# Side-chain swaps in a minibinder against YtfE

The target is the iron-sulfur cluster repair protein YtfE from Alphaproteobacteria.

Target sequence: MTETRLLHRNTLPLELKTLLLDYPKSDWQGHPNFSDFSEFWLQRHTMFREIGMRLIHLSQSMLNKDIEAREYQRQLFGYSEFMLHQLHTHHMMEDTYFFPEIGKNDTKTQTAIELLESDHIEIGRLIHDYTASLQQCSTPTLTSTKADTLLSLQSVFNTALTQHLDDEEEIIVPAALHFGYIR

Starting binder sequence: MFFFKGLSEEEAQKEFNFSKNMLELINKKDGPISEFDEPLIKMVIPFLIDLAEAPGGDPKVLKEILKRLAKNGIKEAEKALKKLDKIEKKQ

Predicted complex (target, then binder):
Amino acid sequence: MTETRLLHRNTLPLELKTLLLDYPKSDWQGHPNFSDFSEFWLQRHTMFREIGMRLIHLSQSMLNKDIEAREYQRQLFGYSEFMLHQLHTHHMMEDTYFFPEIGKNDTKTQTAIELLESDHIEIGRLIHDYTASLQQCSTPTLTSTKADTLLSLQSVFNTALTQHLDDEEEIIVPAALHFGYIR
Amino acid sequence: MFFFKGLSEEEAQKEFNFSKNMLELINKKDGPISEFDEPLIKMVIPFLIDLAEAPGGDPKVLKEILKRLAKNGIKEAEKALKKLDKIEKKQ
């Protein structure tokens, strides 16, 4: 039984990624259908990965007493609120505009997109949990327990997001190249 | 405008203001830009340019932010100011 749920899978099934064999990652940037939109979209994914790692390192620094609590809170809230809001908008644009256009080209691609859209719902739940824990870190009495709880959520979130982004890129970019999606 | 095409004016304005306010909060109005924050700022600038083209975008406010970043040595902000001027002429 192949597990497809984001928090329980290693990767989406390889039978949903057969176009990757025809369009390996080394060929993406050179392909005539690799558009400025695809590059911009991938750059946003790079940003999300970078911020996710920075947030983990920031909380580790707080627990190691390498950063003062007030500076930790300033950076934590700035990066967190930006990342979570940008992810919400990013997924909304994908689900509303990009994925429907790509998914209508064949049944296998549509099946893969439905799983990616399910991931967006689960990431939304993780964002909700993260936001609640973030609020606990906003008080003047920040404790190591509160920072450690947030670090645990940041780790779960980053693992889930990274797996989702990897699967998404390996499905969507080959499909965009194959079917000629140019925005 | 590539990515944010299709947002309503209200949605685009909210997204623009949130991104603008985050950059200002992270980089303190009068403080130097840290080496920790600089790579993120460089990645965000193109996204704000895309939002400035959307309905409800505010190129004048973005230009003020970019001028401060350019004064602090962010070359991407200098390039973005030129691109923003071209966008304003077309609008």
């Amino acid at each position: 039984m192949t597990e497809t749920r984001l928090l329980h899978r290693n990767t989406l099934p390889l039978e949903l990624k057969t176009l990757l064999l025809d369009y390996p990652k080394s060929d993406w940037q050179g392909h005539p259908n690799f558009s400025d939109f695809s590059e911009f979209w991938l750059q946003r994914h790079t940003m999300f990965r970078e911020i996710g790692m920075r947030l983990i390192h920031l909380s580790q620094s707080m627990l190691n007493k390498d950063i003062e609590a007030r500076e930790y809170q300033r950076q934590l809230f700035g990066y967190s609120e930006f990342m979570l809001h940008q992810l919400h908008t990013h997924h909304m644009m994908e689900d509303t505009y990009f994925f429907p256009e790509i998914g209508k080209n064949d049944t296998k691609t549509q099946t893969a997109i439905e799983l990616l859209e399910s991931d967006h719902i689960e990431i939304g739940r993780l964002i909700h949990d993260y936001t609640a824990s973030l609020q606990q870190c906003s008080t003047p009495t920040l404790t190591s327990t509160k920072a450690d709880t947030l670090l645990s959520l940041q780790s779960v979130f980053n693992t889930a997001l990274t797996q989702h982004l990897d699967d998404e890129e390996e499905i969507i970019v080959p499909a965009a190249l194959h079917f000629g999606y140019i925005r | 405008m590539f990515f944010f095409k299709g947002l309503s004016e209200e949605e685009a304005q909210k997204e623009f203001n949130f991104s603008k306010n985050m950059l200002e909060l992270i980089n303190k109005k009068d403080g130097p830009i840290s080496e920790f924050d600089e790579p993120l700022i460089k990645m965000v600038i193109p996204f704000l340019i895309d939002l400035a083209e959307a309905p409800g975008g505010d190129p004048k406010v973005l230009k003020e932010i970019l001028k401060r970043l350019a004064k602090n040595g962010i070359k991407e902000a200098e390039k973005a100011l030129k691109k923003l001027d071209k966008i304003e002429k077309k609008q």

Every structure and effect described here is predicted, and none is measured.

## F to Y at position 47

The binder's F47, in helix 2, rests against target residues F40, R44 and M47. With tyrosine there, the candidate is predicted to bind worse. Y47 keeps the same neighbors, although binder K5 loses its backbone hydrogen bond to target R183. The added hydroxyl may suit this largely nonpolar patch poorly.

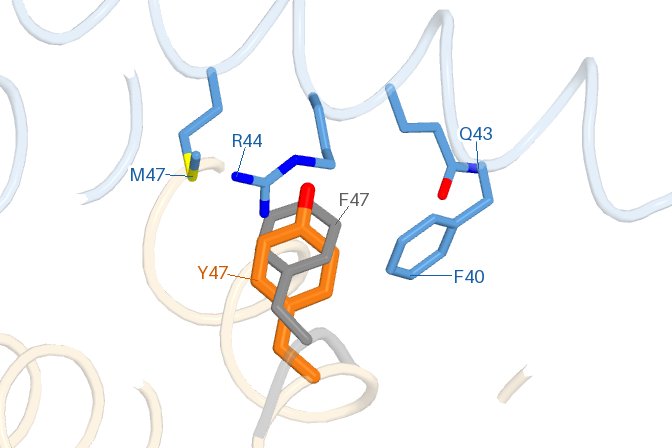
F to Y at position 47, with the old side chain gray, the new one orange, and target F40, Q43, R44 and M47 blue. The close-ups each come from a single predicted structure, whose polar contacts are dashed; only those that persist from model to model count as bonds in the text.

## D to Y at position 37

Binder D37, also in helix 2, hydrogen-bonds to target Y79. Swapping it for tyrosine is predicted to destabilize the complex greatly. No reliable binding arrangement emerges, perhaps because a bulky ring cannot reproduce the short carboxylate's bond.

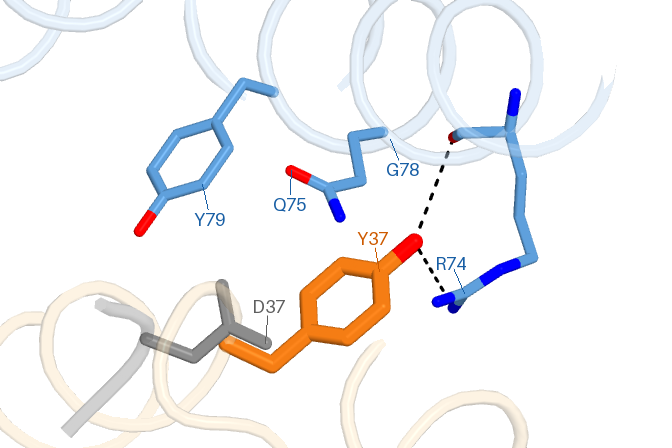
D to Y at position 37, beside target R74, Q75, G78 and Y79.

## F to A at position 3, K to N at 5, M to E at 22, P to G at 39

Binder F3 nestles among target F37, F40, R44, H90 and M93, and the backbone of binder K5 bonds to target R183. The binder's M22 and P39 meet target F82 and R54, respectively. Changed at all four, the candidate underperforms badly in silico, and its placement becomes uncertain. Removing an enclosed ring or putting a charge beside target F82 could be responsible, but the effects cannot be separated.

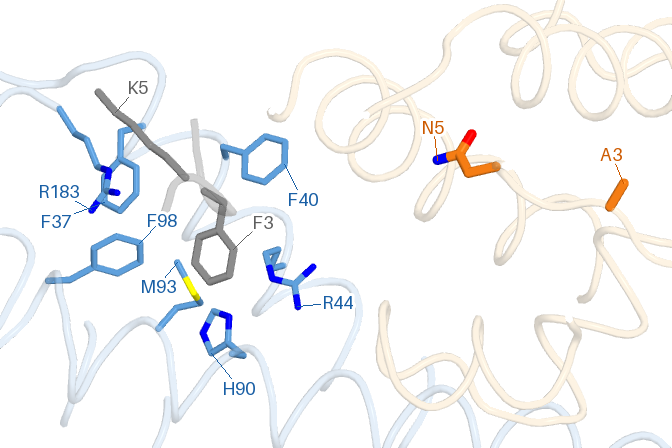
F to A at position 3 and K to N at 5, overlaid on the earlier pose, with target F37, F40, R44 and R183.

## L to S at position 7, F to Y at 18, I to Y at 26, L to W at 40

Binder L7 touches target M93, and binder F18 lies against target E81, F82 and H85. The binder's I26 and L40 share target Y79, with L40 also reaching target I51. The predicted effect of the combined swaps is strongly negative, leaving no dependable pose. Crowding around Y79 is one possible cause, though no single swap can be blamed.

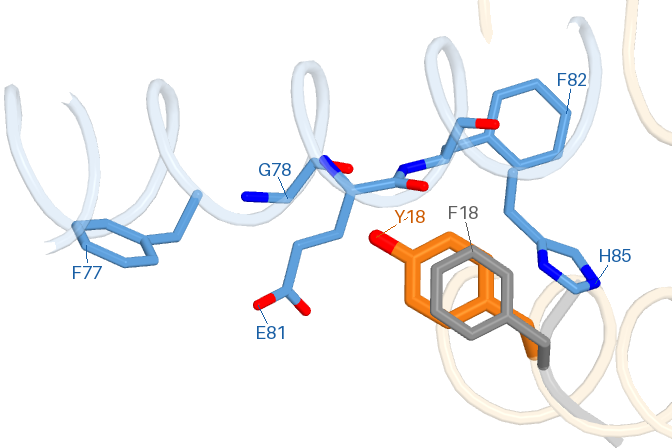
F to Y at position 18, overlaid on the earlier pose, with target E81, F82 and H85.

## V to R at position 44

In helix 2, binder V44 contacts target F82. The arginine candidate is predicted to bind far worse and cannot be placed with confidence. A long, charged side chain probably fits badly where a compact, nonpolar one meets an aromatic ring.

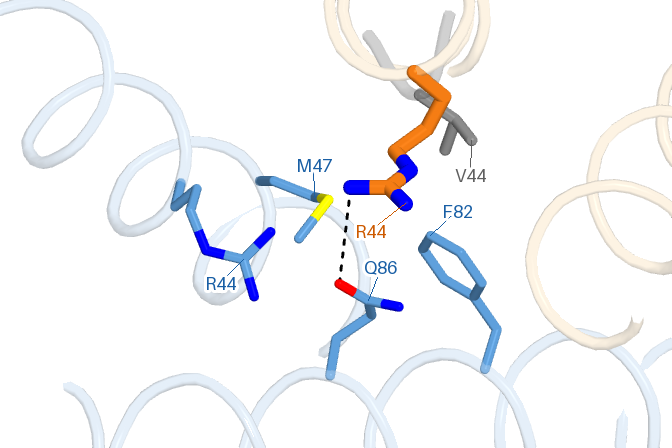
V to R at position 44, near target R44, M47, F82 and Q86.

## K to E at position 14

Binder K14, in helix 1, has no consistent partner on the target. With its charge reversed, the candidate outperforms the starting design in silico and becomes the best design so far. E14 now touches target H85, which may prefer an acidic neighbor to a basic one. The swap is carried forward.

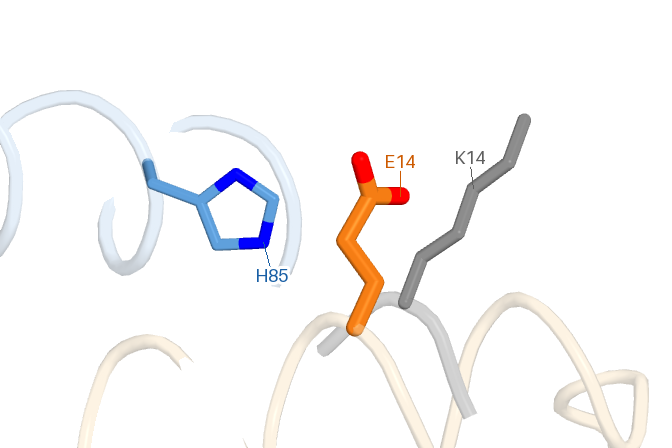
K to E at position 14, beside target H85.

## F to M at position 2, F to Y at 36, D to Y at 37, P to V at 46

In the best design so far, binder F2 contacts target F37 and F40 and bonds through its backbone to target R183. Binder F36 leans on target R54, binder D37 pairs with target R54 and Y79, and binder P46 grazes target F40. Together, the swaps are predicted to destabilize the complex severely, and no clear binding mode remains. Tyrosine at 37 is already unfavorable alone, so it may account for much of the loss.

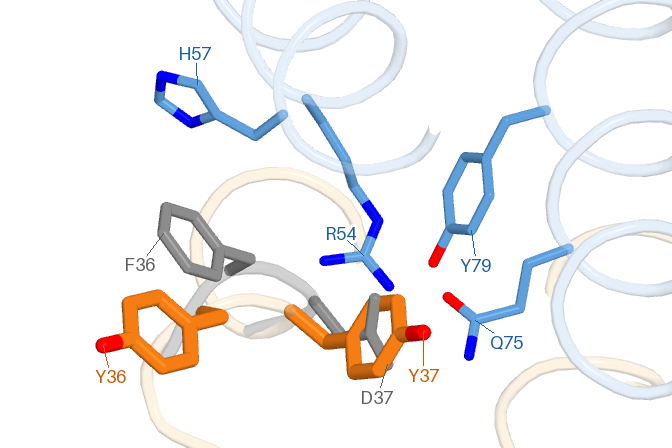
F to Y at position 36 and D to Y at 37, overlaid on the earlier pose, with target R54, H57, Q75 and Y79.

## S to V at position 19

Binder S19, in helix 1, hydrogen-bonds to target Q86. For valine, the predicted effect is negative. V19 reaches target F82, but that nonpolar contact apparently does not repay the lost bond.

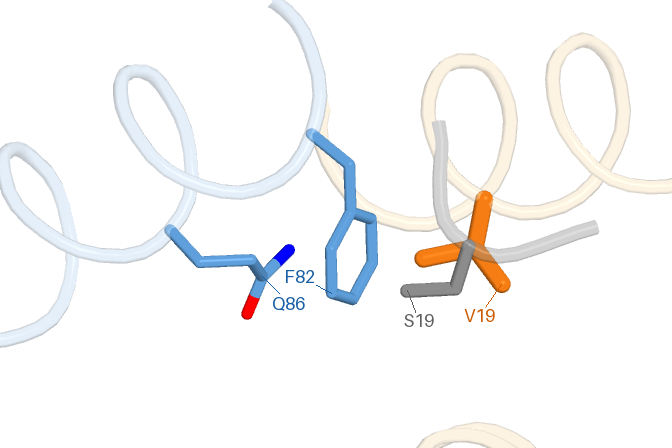
S to V at position 19, near target F82 and Q86.

## D to E at position 37

This swap lengthens binder D37, which forms a salt bridge with target R54 and a hydrogen bond with target Y79. The candidate underperforms in silico. E37 makes neither interaction and only brushes Y79, suggesting that the carboxylate's exact reach matters and charge alone is insufficient.

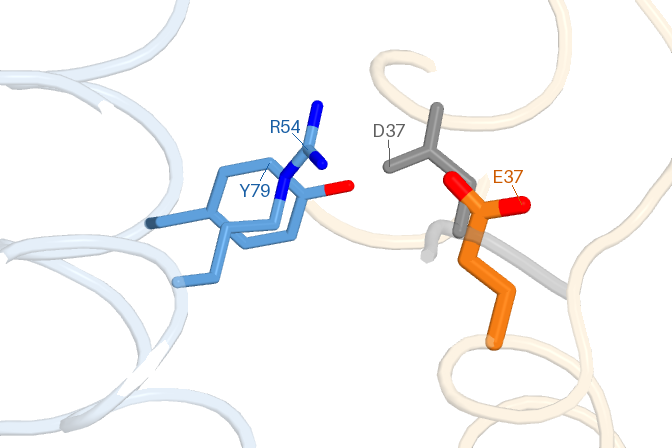
D to E at position 37, with target R54 and Y79.

## K to T at position 5

K5, in the binder's N-terminal loop, hydrogen-bonds to target R183 through its backbone. The threonine candidate is predicted to bind worse. T5 only skims target M93 and R183, and binder F2 also loses its backbone bond to R183. A beta-branched residue may bend the loop away from the shape these bonds require.

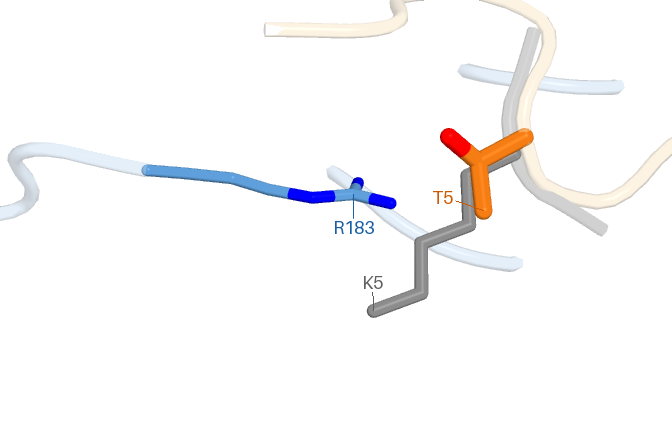
K to T at position 5, beside target R183.

## S to G at position 34

Binder S34 lies in the loop before helix 2 and makes no lasting contact with the target. Glycine here has a strongly negative predicted effect. G34 makes no contact either, while the binder's N-terminal loop loses interactions with target T89, F98 and R183. Local contacts do not explain the result, though added flexibility might.

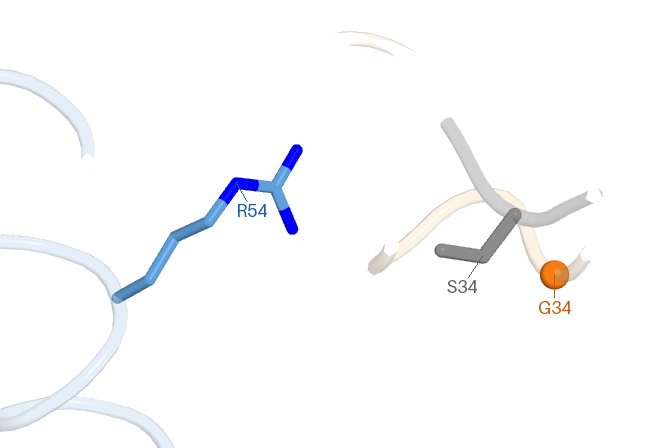
S to G at position 34, with target R54.

## L to Q at position 40

Binder L40 sits against target I51 and Y79. Glutamine is predicted to destabilize the complex greatly, leaving the binder's position unresolved. Since the two side chains are similar in size, polarity in a hydrophobic contact is the likely problem.

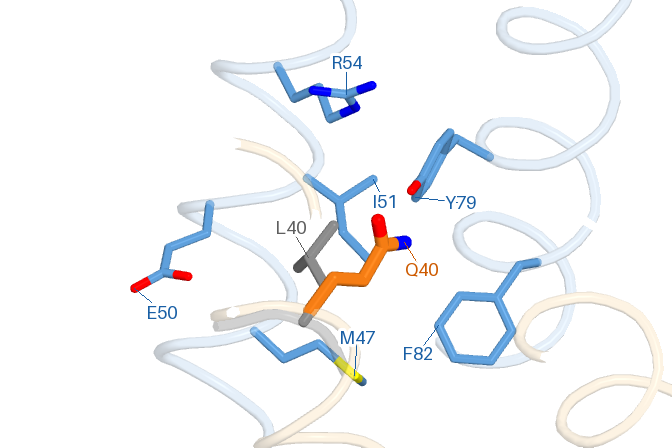
L to Q at position 40, overlaid on the earlier pose, with target M47, I51, Y79 and F82.

## F to R at position 3

The ring of binder F3 is surrounded by target F37, F40, R44, H90, M93 and F98. With arginine in its place, the candidate is predicted to bind far worse. R3 retains only target F40, and the loop's backbone bonds to target Y97 and R183 disappear. The ring probably anchors the whole loop, which a charged side chain cannot do in this pocket.

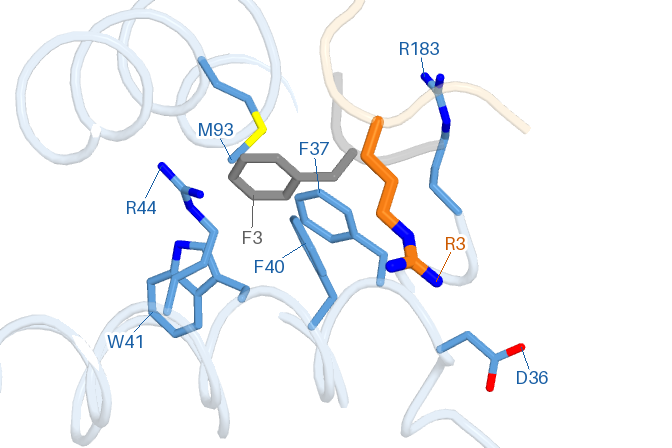
F to R at position 3, among target F37, F40, W41, R44 and M93.

## F to S at position 18

In the best design so far, binder F18 touches target H85. The serine candidate outperforms that design by a wide margin in silico, and the swap is carried forward alongside E14. S18 keeps the H85 contact and adds a hydrogen bond to target Q86. Binder E15 gains a salt bridge to target R44, while binder E14 loses touch with H85. A small polar residue plausibly lets helix 1 settle better on this polar surface.

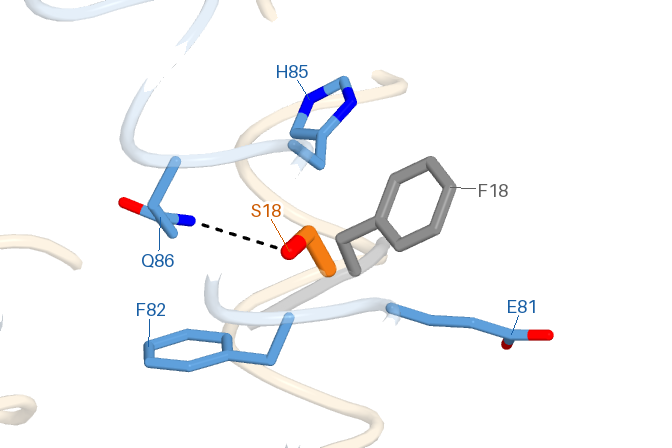
F to S at position 18, with target E81, F82, H85 and Q86.

## M to F at position 22

Binder M22 lies against target Y79 and F82. The predicted effect of phenylalanine is about neutral, so methionine stays. F22 meets the same rings, suggesting that either hydrophobic side chain serves.

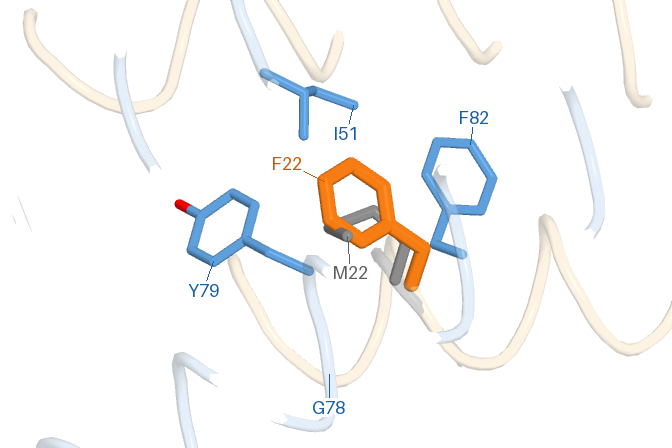
M to F at position 22, near target I51, G78, Y79 and F82.

## M to K at position 1, P to E at 46, F to M at 47, D to E at 50

Binder M1 contacts target D36, F37 and F40, and binder F47 contacts target F40, R44 and M47. The binder's D50 also rests on F40, which its P46 only grazes. The combined swaps are predicted to stabilize the complex, and all are kept.

Binder K1 has no steady partner, and binder E46 and E50 make only glancing contacts. The binder's new M47 retains target F40 and M47 and extends to target F82 and Q86. Its flexible chain may fill that space better, and removing proline may steady helix 2, but no swap can be credited individually.

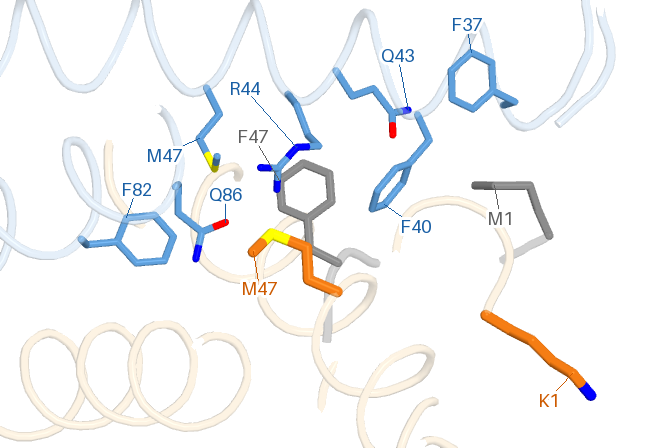
F to M at position 47 and M to K at 1, with target F37, F40, M47, F82 and Q86.

## The resulting design and what YtfE asks of a binder

The best design overall carries K1, E14, S18, E46, M47 and E50. It is predicted to bind far better than the starting design, with a confidently modelled interface.

Final binder sequence: KFFFKGLSEEEAQEEFNSSKNMLELINKKDGPISEFDEPLIKMVIEMLIELAEAPGGDPKVLKEILKRLAKNGIKEAEKALKKLDKIEKKQ

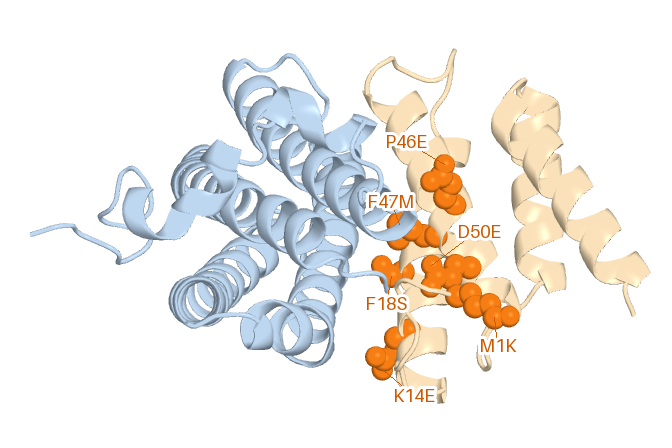
The whole final complex, with the target pale blue, the binder pale orange, and side chains that differ from the start as orange spheres.

In the binder's N-terminal loop, the predictions favor an aromatic anchor at position 3, among target F37, F40, W41 and F98. Around it, the loop should keep its backbone bonds to target R183 and Y97.

Along helix 1, they favor polar side chains facing target H85, Q86 and T89: glutamate at 14, serines at 18 and 19, and the hydrogen-bonding E15, which no swap tests. Position 22, facing target Y79 and F82, accepts methionine or phenylalanine.

On helix 2, they favor a short aspartate at 37 to bond with target Y79, and nonpolar residues at 40, 44 and 47 against the patch formed by target F40, M47, Y79 and F82.

The swaps to avoid in the binder, by these predictions, are arginine at 3 or 44, glutamine at 40, tyrosine at 47, a longer side chain at 37, valine at 19, and the loop changes to threonine at 5 and glycine at 34.